A binder for this ArsR family transcriptional regulator from Halobacteria has to cover a chemically mixed surface. Nonpolar side chains, which favor burial, lie among arginines, lysine and glutamates, which are costly to take out of water without a polar partner.

Target sequence: MTEYERVETIAERAACSADGARNALTQLTEMGIATRRGSRPAKFRRNDSYFRWKRIETLADEHSLPELRERRAELIDEDAEFQAQFEVPDPNAVPSTQLADSDHETAHERLESLSRWRTVRYDIELVQDAITRAERRQRGDDGAGISA

Starting minibinder, 75 residues: QAELTEEERAILDKIVKKPTKQALKIFFYFALGDEDDDDDDEERKEIKKMAKEVAEEAYEKYSPKIVKEFKKLKQ

In silico complex, binder last:
Amino acid sequence: MTEYERVETIAERAACSADGARNALTQLTEMGIATRRGSRPAKFRRNDSYFRWKRIETLADEHSLPELRERRAELIDEDAEFQAQFEVPDPNAVPSTQLADSDHETAHERLESLSRWRTVRYDIELVQDAITRAERRQRGDDGAGISA
Amino acid sequence: QAELTEEERAILDKIVKKPTKQALKIFFYFALGDEDDDDDDEERKEIKKMAKEVAEEAYEKYSPKIVKEFKKLKQ
């Protein structure tokens, strides 16, 4: 999750001038790519909905429905493996005692596995939405072609 | 990759007050995130290429004002 940041902070991280960044962030906000909150100072962040939607659209464009369904099945299998590893259905349900009961090396490995599990869960949702979009496009393409 | 012609891009740049390298830099930062993990350099190259294409489409698709002015000039 990206927090709202001042223009100067974003400029530093994006390697651009503060004056240039203010104008750019205003333009990106008008385009729906960034969101603005507050004034004095105004703060900005990426519009996560825009970037998530674009990723979904790209997946649906670059892959066939069978490919997307195969990828979903692979991710679901990976998720099941993590559920068995951590003995909970969801990465947010992992008790902090489970992470702290190990030596330092084992705790590091579990934190890395947890991070990979969160990525798998996020990717499942993206691929599911890409499948839905691709299925609607088949119907919309048929309808659009007929009406033209 | 024939999304925008060079002429169309030049017109769009005028509508948006000039190509803003700063806007592209901020878009790339937003698109790529601030993750320091780099498991695969080829994967990061692919993501950077995709983010650049997305940035160009976003300039056109998600600014109705920009698209509306661009269409007026293009007619």

All structures and binding effects described here were inferred by computation, and none was measured.

The starting binder engaged the target through its first helix. Its Ile26 lay against target Ile10, Cys16, Ala21, Leu25 and Leu28, with binder Gln22, Ala23, Lys25, Phe27, Tyr29 and Phe30 making the surrounding contacts. Each variant was compared with the parent sequence, meaning the best design up to that point.

## Variant 1: M50Q

M50Q, in the binder's second helix, was inferior by the score. Met50 had only grazed target Thr58, yet with the more polar glutamine the binder could not be placed reliably. So slight a contact does not explain the result.

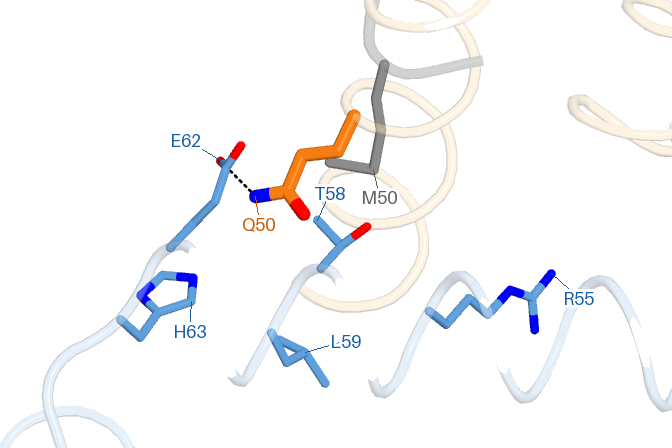
M50Q near target Arg55, Thr58 and Glu62, with the old side chain gray, the new one orange and target residues blue. Dashes in these pictures mark polar contacts in a single prediction; a bond that most other predictions lack is treated as absent in the text.

## Variant 2: F30L

F30L was expected to hurt. In the first helix, Phe30 had rested against target Leu25, Arg45, Arg46 and Phe51, with a backbone hydrogen bond to Arg46. The variant had no dependable pose. Leucine is also nonpolar and has the same backbone, so the ring's size and flat face probably mattered.

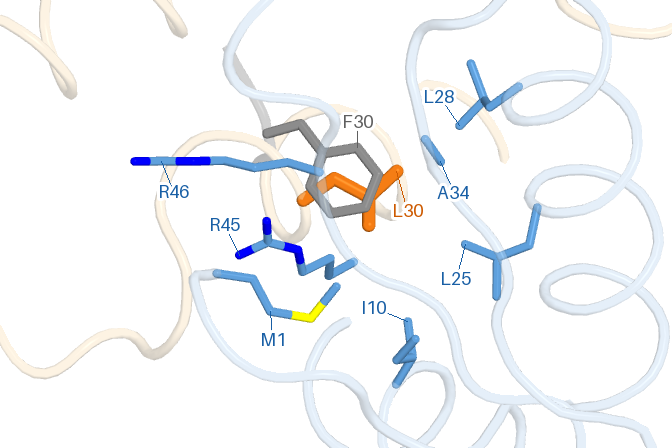
F30L beside target Leu25, Ala34, Arg45 and Arg46.

## Variant 3: F27Y, Y29E, E57R

The predicted effect of F27Y, Y29E and E57R together was negative, and the pose became uncertain. Binder Phe27 had touched target Ile33 and Phe51, and binder Tyr29 target Arg13 and Ala14, while Glu57 in the second helix had no steady partner. Adding a hydroxyl at a nonpolar contact or replacing a ring with a carboxylate could each be costly, but their effects were not separated.

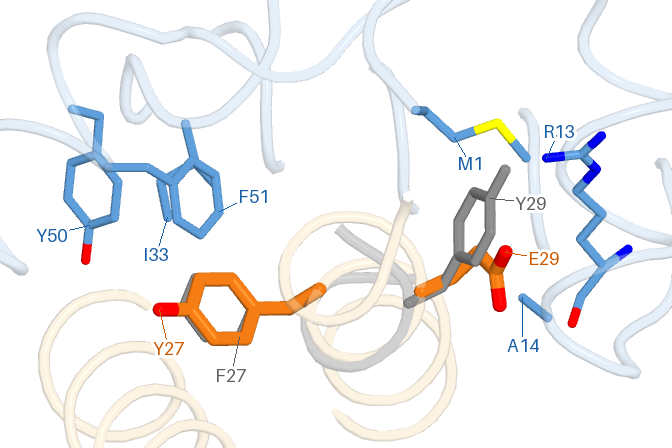
F27Y and Y29E with target Arg13, Ala14, Ile33 and Phe51.

## Variant 4: K17S, K25Q, I26D

With K17S, K25Q and I26D in its first helix, the design was predicted to bind more weakly. Lys17 had made no lasting contact, Lys25 had hydrogen-bonded to the backbone of target Ala15, and Ile26 had occupied the target's nonpolar patch. No reliable pose emerged. Aspartate is the likeliest culprit, since burying its charge there would strip away water without compensation.

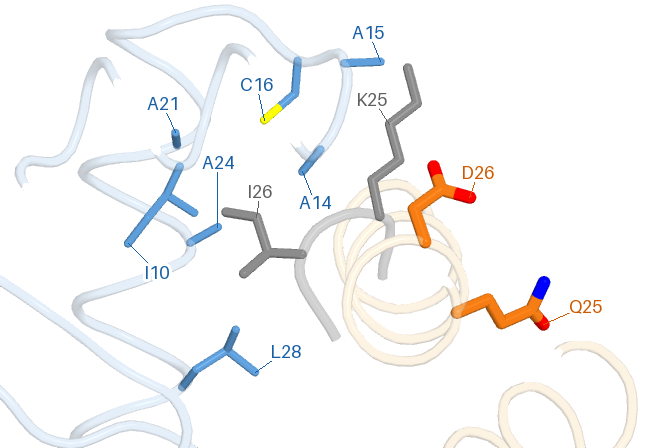
I26D and K25Q laid onto the parent's pose, near target Ile10, Ala15, Cys16 and Leu28.

## Variant 5: Q22A, D36F

Q22A with D36F came out about level by the score, and neither was kept. Ala22 touched target Cys16 and Gly20 as glutamine had, suggesting that the amide was dispensable. Binder loop position 36 had no steady contact before or after. The pose shifted, and binder Tyr62 gained packing and a hydrogen bond to the backbone at target Met31, without net benefit.

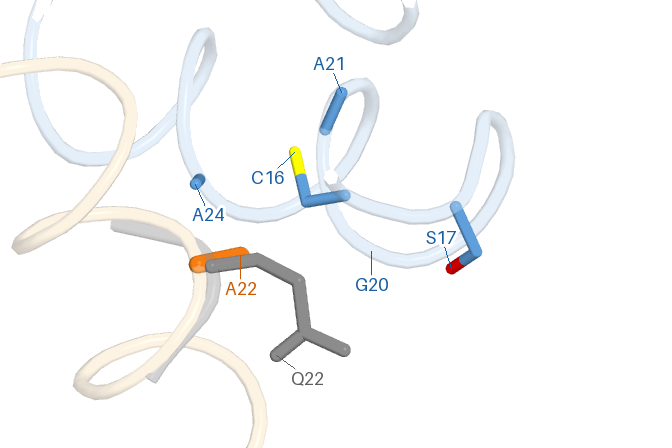
Q22A near target Cys16, Ser17 and Gly20.

## Variant 6: Y62W

Y62W had essentially no predicted effect and was not retained. Tyr62, in the second helix, had only brushed target Glu30. With tryptophan the binder's placement was uncertain, so no contacts could be assigned to the larger ring.

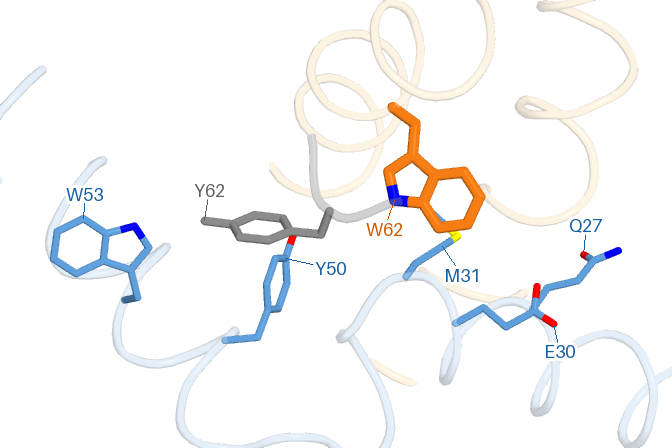
Y62W laid onto the parent's pose, near target Gln27, Glu30 and Met31.

## Variant 7: P19N, E46W, M50Q

The modelled interface improved with P19N, E46W and M50Q, and all three entered the parent sequence. Glu46 in the second helix had lacked a steady partner, whereas Trp46 lay against target Lys54, Arg55 and Thr58 and hydrogen-bonded to Thr58. An indole suits such a surface because it can cover the carbon stems of basic residues and donate a hydrogen bond. The pose shifted, adding salt bridges from binder Glu53 to target Lys54 and from binder Lys65 to target Glu30.

Binder Asn19 lightly touched target Asn23, Ala24 and Gln27, where proline had made no steady contact, and binder Gln50 grazed target Lys54 and Thr58. Tryptophan is the most plausible contributor, especially as M50Q alone had been unfavorable, but it was never tested separately.

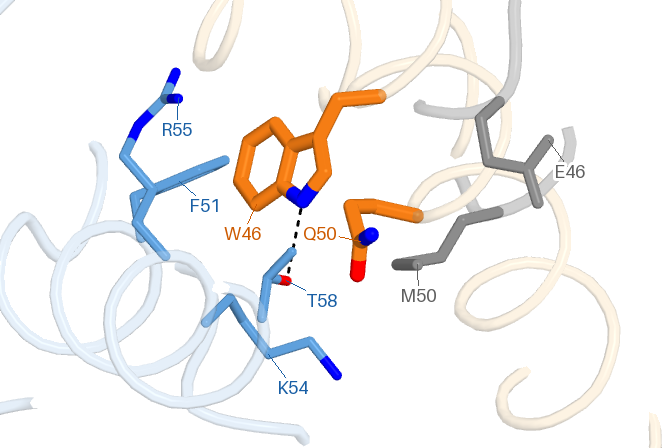
E46W and M50Q near target Lys54, Arg55 and Thr58, with the old binder laid onto the new pose.

## Variant 8: A23G, E57M, Y62K

Combining A23G, E57M and Y62K was expected to hurt. Ala23 had nestled against target Ala24 and Leu28, which glycine hardly reached. Binder position 57 still touched target Met31, Lys62 kept the contact with target Gln27 and added a hydrogen bond, and binder Ala31 gained target Phe51. Glycine's missing methyl group and poor helix propensity may have outweighed those gains.

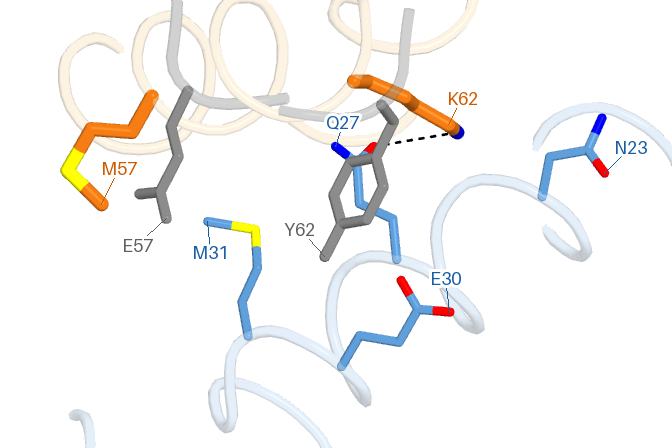
Y62K and E57M beside target Gln27, Glu30 and Met31.

## Variant 9: N19L, Y29L

N19L with Y29L was far inferior by the score and left no trustworthy pose. Asn19 had been peripheral, but Tyr29 had covered target Ile10, Arg13 and Ala14 and hydrogen-bonded to Arg13. Leucine offers neither an aromatic face nor a hydroxyl, which makes binder position 29 the stronger suspect.

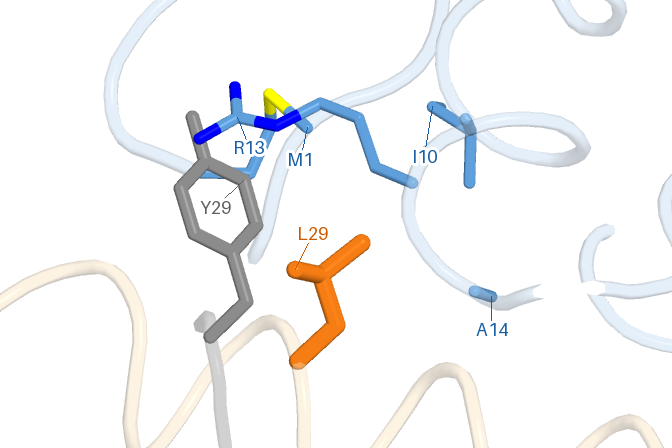
Y29L beside target Ile10, Arg13 and Ala14.

## Variant 10: K61R

The K61R variant was predicted to bind more tightly and became the parent sequence. In the second helix, Lys61 had only skimmed target Glu30, whereas Arg61 settled against target Met31. Both carry a positive charge, so the gain probably came from arginine's reach and its flat guanidinium group, which offers more surface for packing.

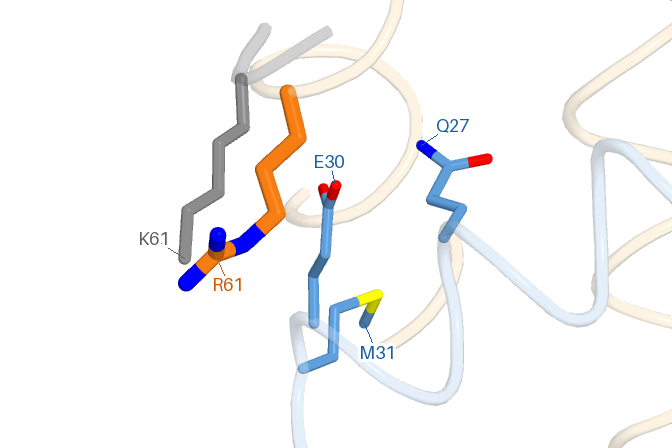
K61R near target Gln27, Glu30 and Met31.

## Variant 11: I26E, Y29H

Under I26E and Y29H, the modelled interface deteriorated sharply, and the binder had no well-defined placement. Glutamate brought a charge to where Ile26 had met the target's nonpolar patch. Histidine shrank the ring that had spanned target Met1, Ile10, Arg13 and Ala14. Either could be responsible, although the result echoed the variant containing I26D.

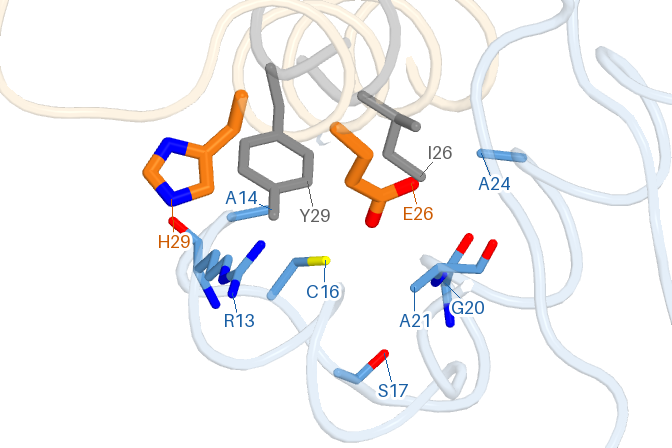
I26E and Y29H with target Arg13, Ala14, Cys16 and Ala21.

## Variant 12: G33Q, Y62F

The predicted effect of G33Q and Y62F was strongly positive, and both were carried forward. In the binder's loop, Gln33 reached target Thr2, where glycine had no steady contact. Phe62 kept tyrosine's contact with target Gln27 and added target Asn23. Elsewhere, binder Asp34 formed a salt bridge with target Arg46, while binder Ala58 and Arg61 gained target Met31 and Gln27, respectively.

Replacing glycine may have steadied the loop, and removing the hydroxyl may have let the second helix sit closer. Neither mutation can be credited alone.

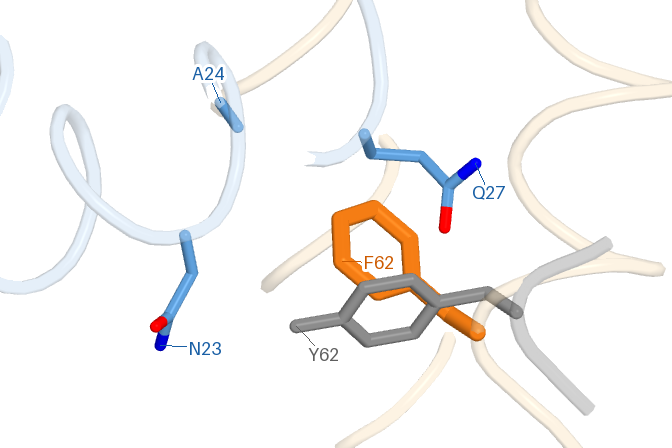
Y62F beside target Asn23, Ala24 and Gln27.

## Variant 13: D36F

D36F alone was expected neither to help nor to hurt, so the parent sequence stood. Neither residue at this loop position held a contact with the target. A large nonpolar side chain presumably adds little when it has nothing to cover.

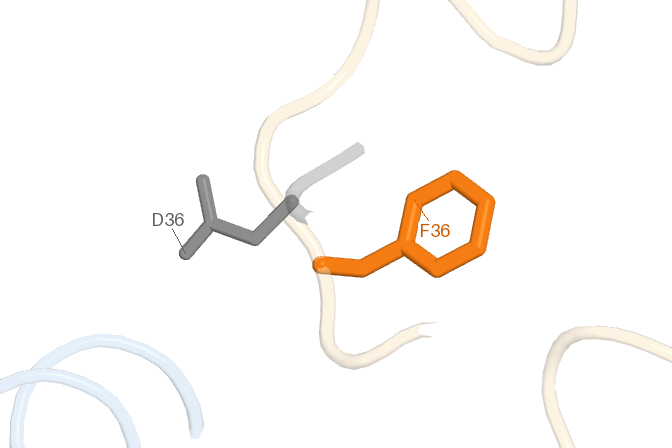
D36F with the old binder laid onto the new pose and no target residue close enough to draw.

## Variant 14: Y29Q

With Y29Q, the design was predicted to bind more weakly. Tyr29 had hydrogen-bonded to target Glu5 and Arg13 while lying against Ile10, Arg13 and Ala14. Glutamine kept only the packing with Arg13. Binder Ala31 also lost target Phe51, and binder Phe62 lost target Asn23. This single mutation suggests that a flexible polar group cannot replace a ring that both covers the surface and positions a hydroxyl.

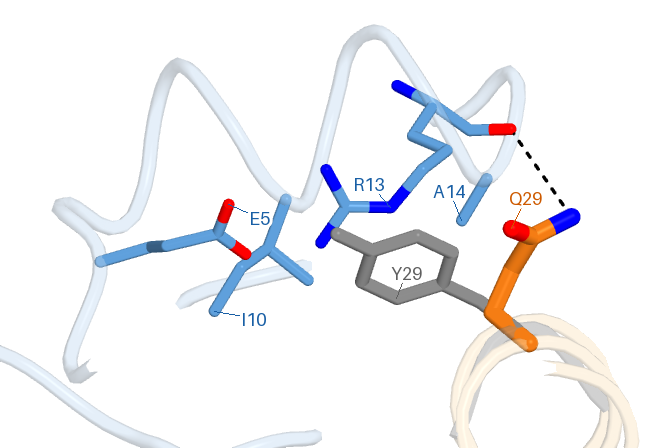
Y29Q with target Glu5, Ile10, Arg13 and Ala14.

## Variant 15: F28I

F28I proved far inferior by the score. Neither residue at this first-helix position steadily touched the target, so direct contacts do not explain it. Elsewhere, binder Ala23 lost target Ala24, binder Arg61 lost target Gln27, and binder Phe62 moved from target Asn23 to Glu30 and Met31. Phe28 may support the binder's own fold, holding its helices in a way that the smaller, branched isoleucine could not.

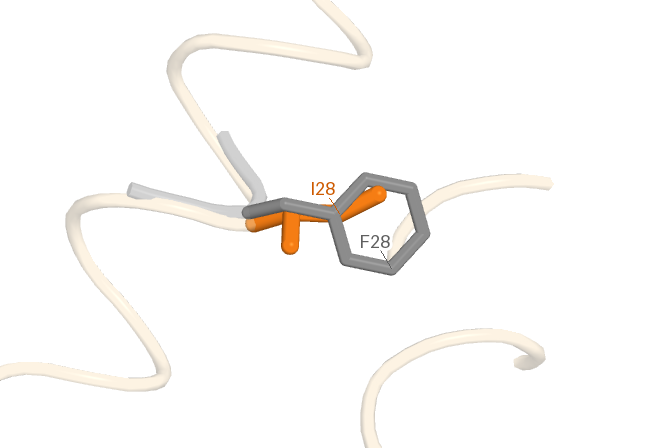
F28I, with no target residue near enough to be shown.

## Variant 16: K25I

The modelled interface deteriorated with K25I. Lysine's hydrogen bond to the backbone of target Ala15 gave way to isoleucine packing against target Ala14 and Cys16. Binder Val54 gained target Met31, but binder Gln22 lost target Cys16, and binder Ala23 lost target Ala24 and Leu28. The hydrogen bond may have helped to seat the first helix.

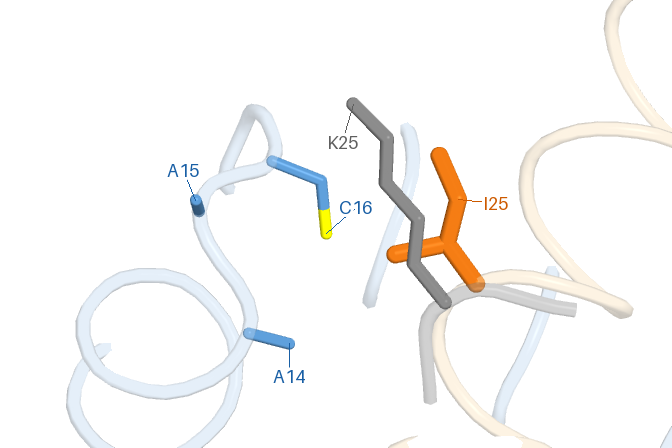
K25I beside target Ala14, Ala15 and Cys16.

## Variant 17: Q22K

Q22K left predicted binding about unchanged and was not adopted. Lysine kept glutamine's contacts with target Cys16 and Gly20, added Asp19, Ala21 and Ala24, and hydrogen-bonded to Ser17 and the backbone of Asp19. However, binder Ile26 lost target Cys16, and binder Tyr29 lost its hydrogen bond to target Arg13. The gains and losses may have cancelled.

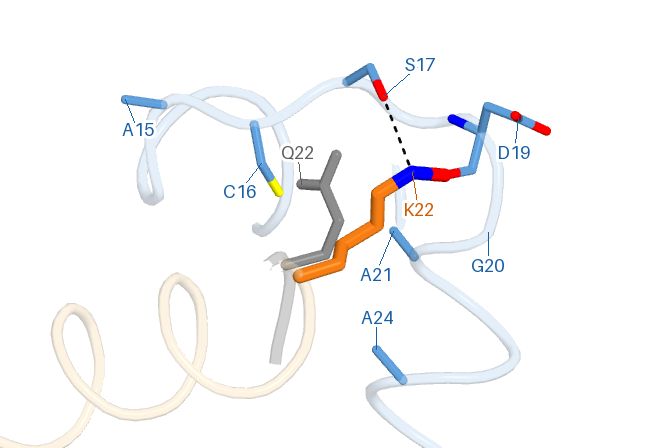
Q22K among target Cys16, Ser17, Asp19 and Gly20.

## The best design and what the target wants

Variant 12 was the best overall and far superior to the start by the score. It carried P19N, G33Q, E46W, M50Q, K61R and Y62F, and its interface was predicted with confidence.

Final sequence: QAELTEEERAILDKIVKKNTKQALKIFFYFALQDEDDDDDDEERKWIKKQAKEVAEEAYERFSPKIVKEFKKLKQ

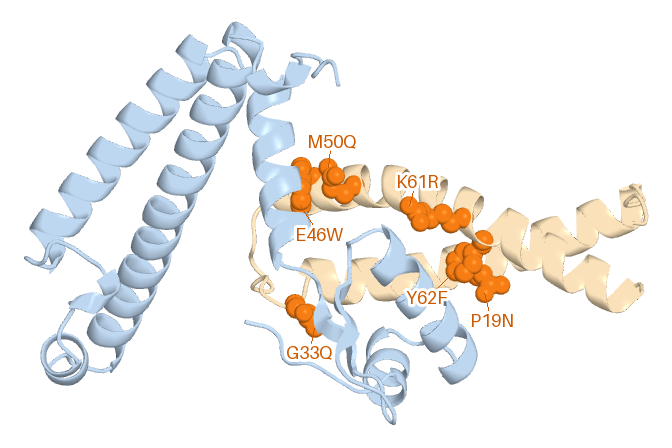
The whole final complex, with the target pale blue, the binder pale orange and side chains that differ from the start as orange spheres.

The predictions favor a first helix with a nonpolar center: alanine at binder position 23, isoleucine at 26, and phenylalanines at 27 and 30. Beside these, they favor Tyr29 for combined packing and hydrogen bonding, Lys25 for its bond to the target backbone, and Phe28, probably for internal support. Single mutations back the choices at 25, 28, 29 and 30, while the others rest on contacts and combined changes.

On the binder's second helix, they favor arginine at 61 against target Met31. With less certainty about individual credit, they also favor tryptophan at 46, phenylalanine at 62 and glutamine at loop position 33. Complementary charges completed the modelled interface, with binder Asp34, Glu43, Lys49, Glu53 and Lys65 pairing with target Arg46, Arg55, Glu62, Lys54 and Glu30, respectively.

Binder positions 22 and 36 tolerated the changes tried without benefiting. The predictions argue against acidic residues at 26, glycine at 23, trading the hydrogen bond at 25 for nonpolar packing, and smaller replacements for the aromatic side chains at 28, 29 and 30.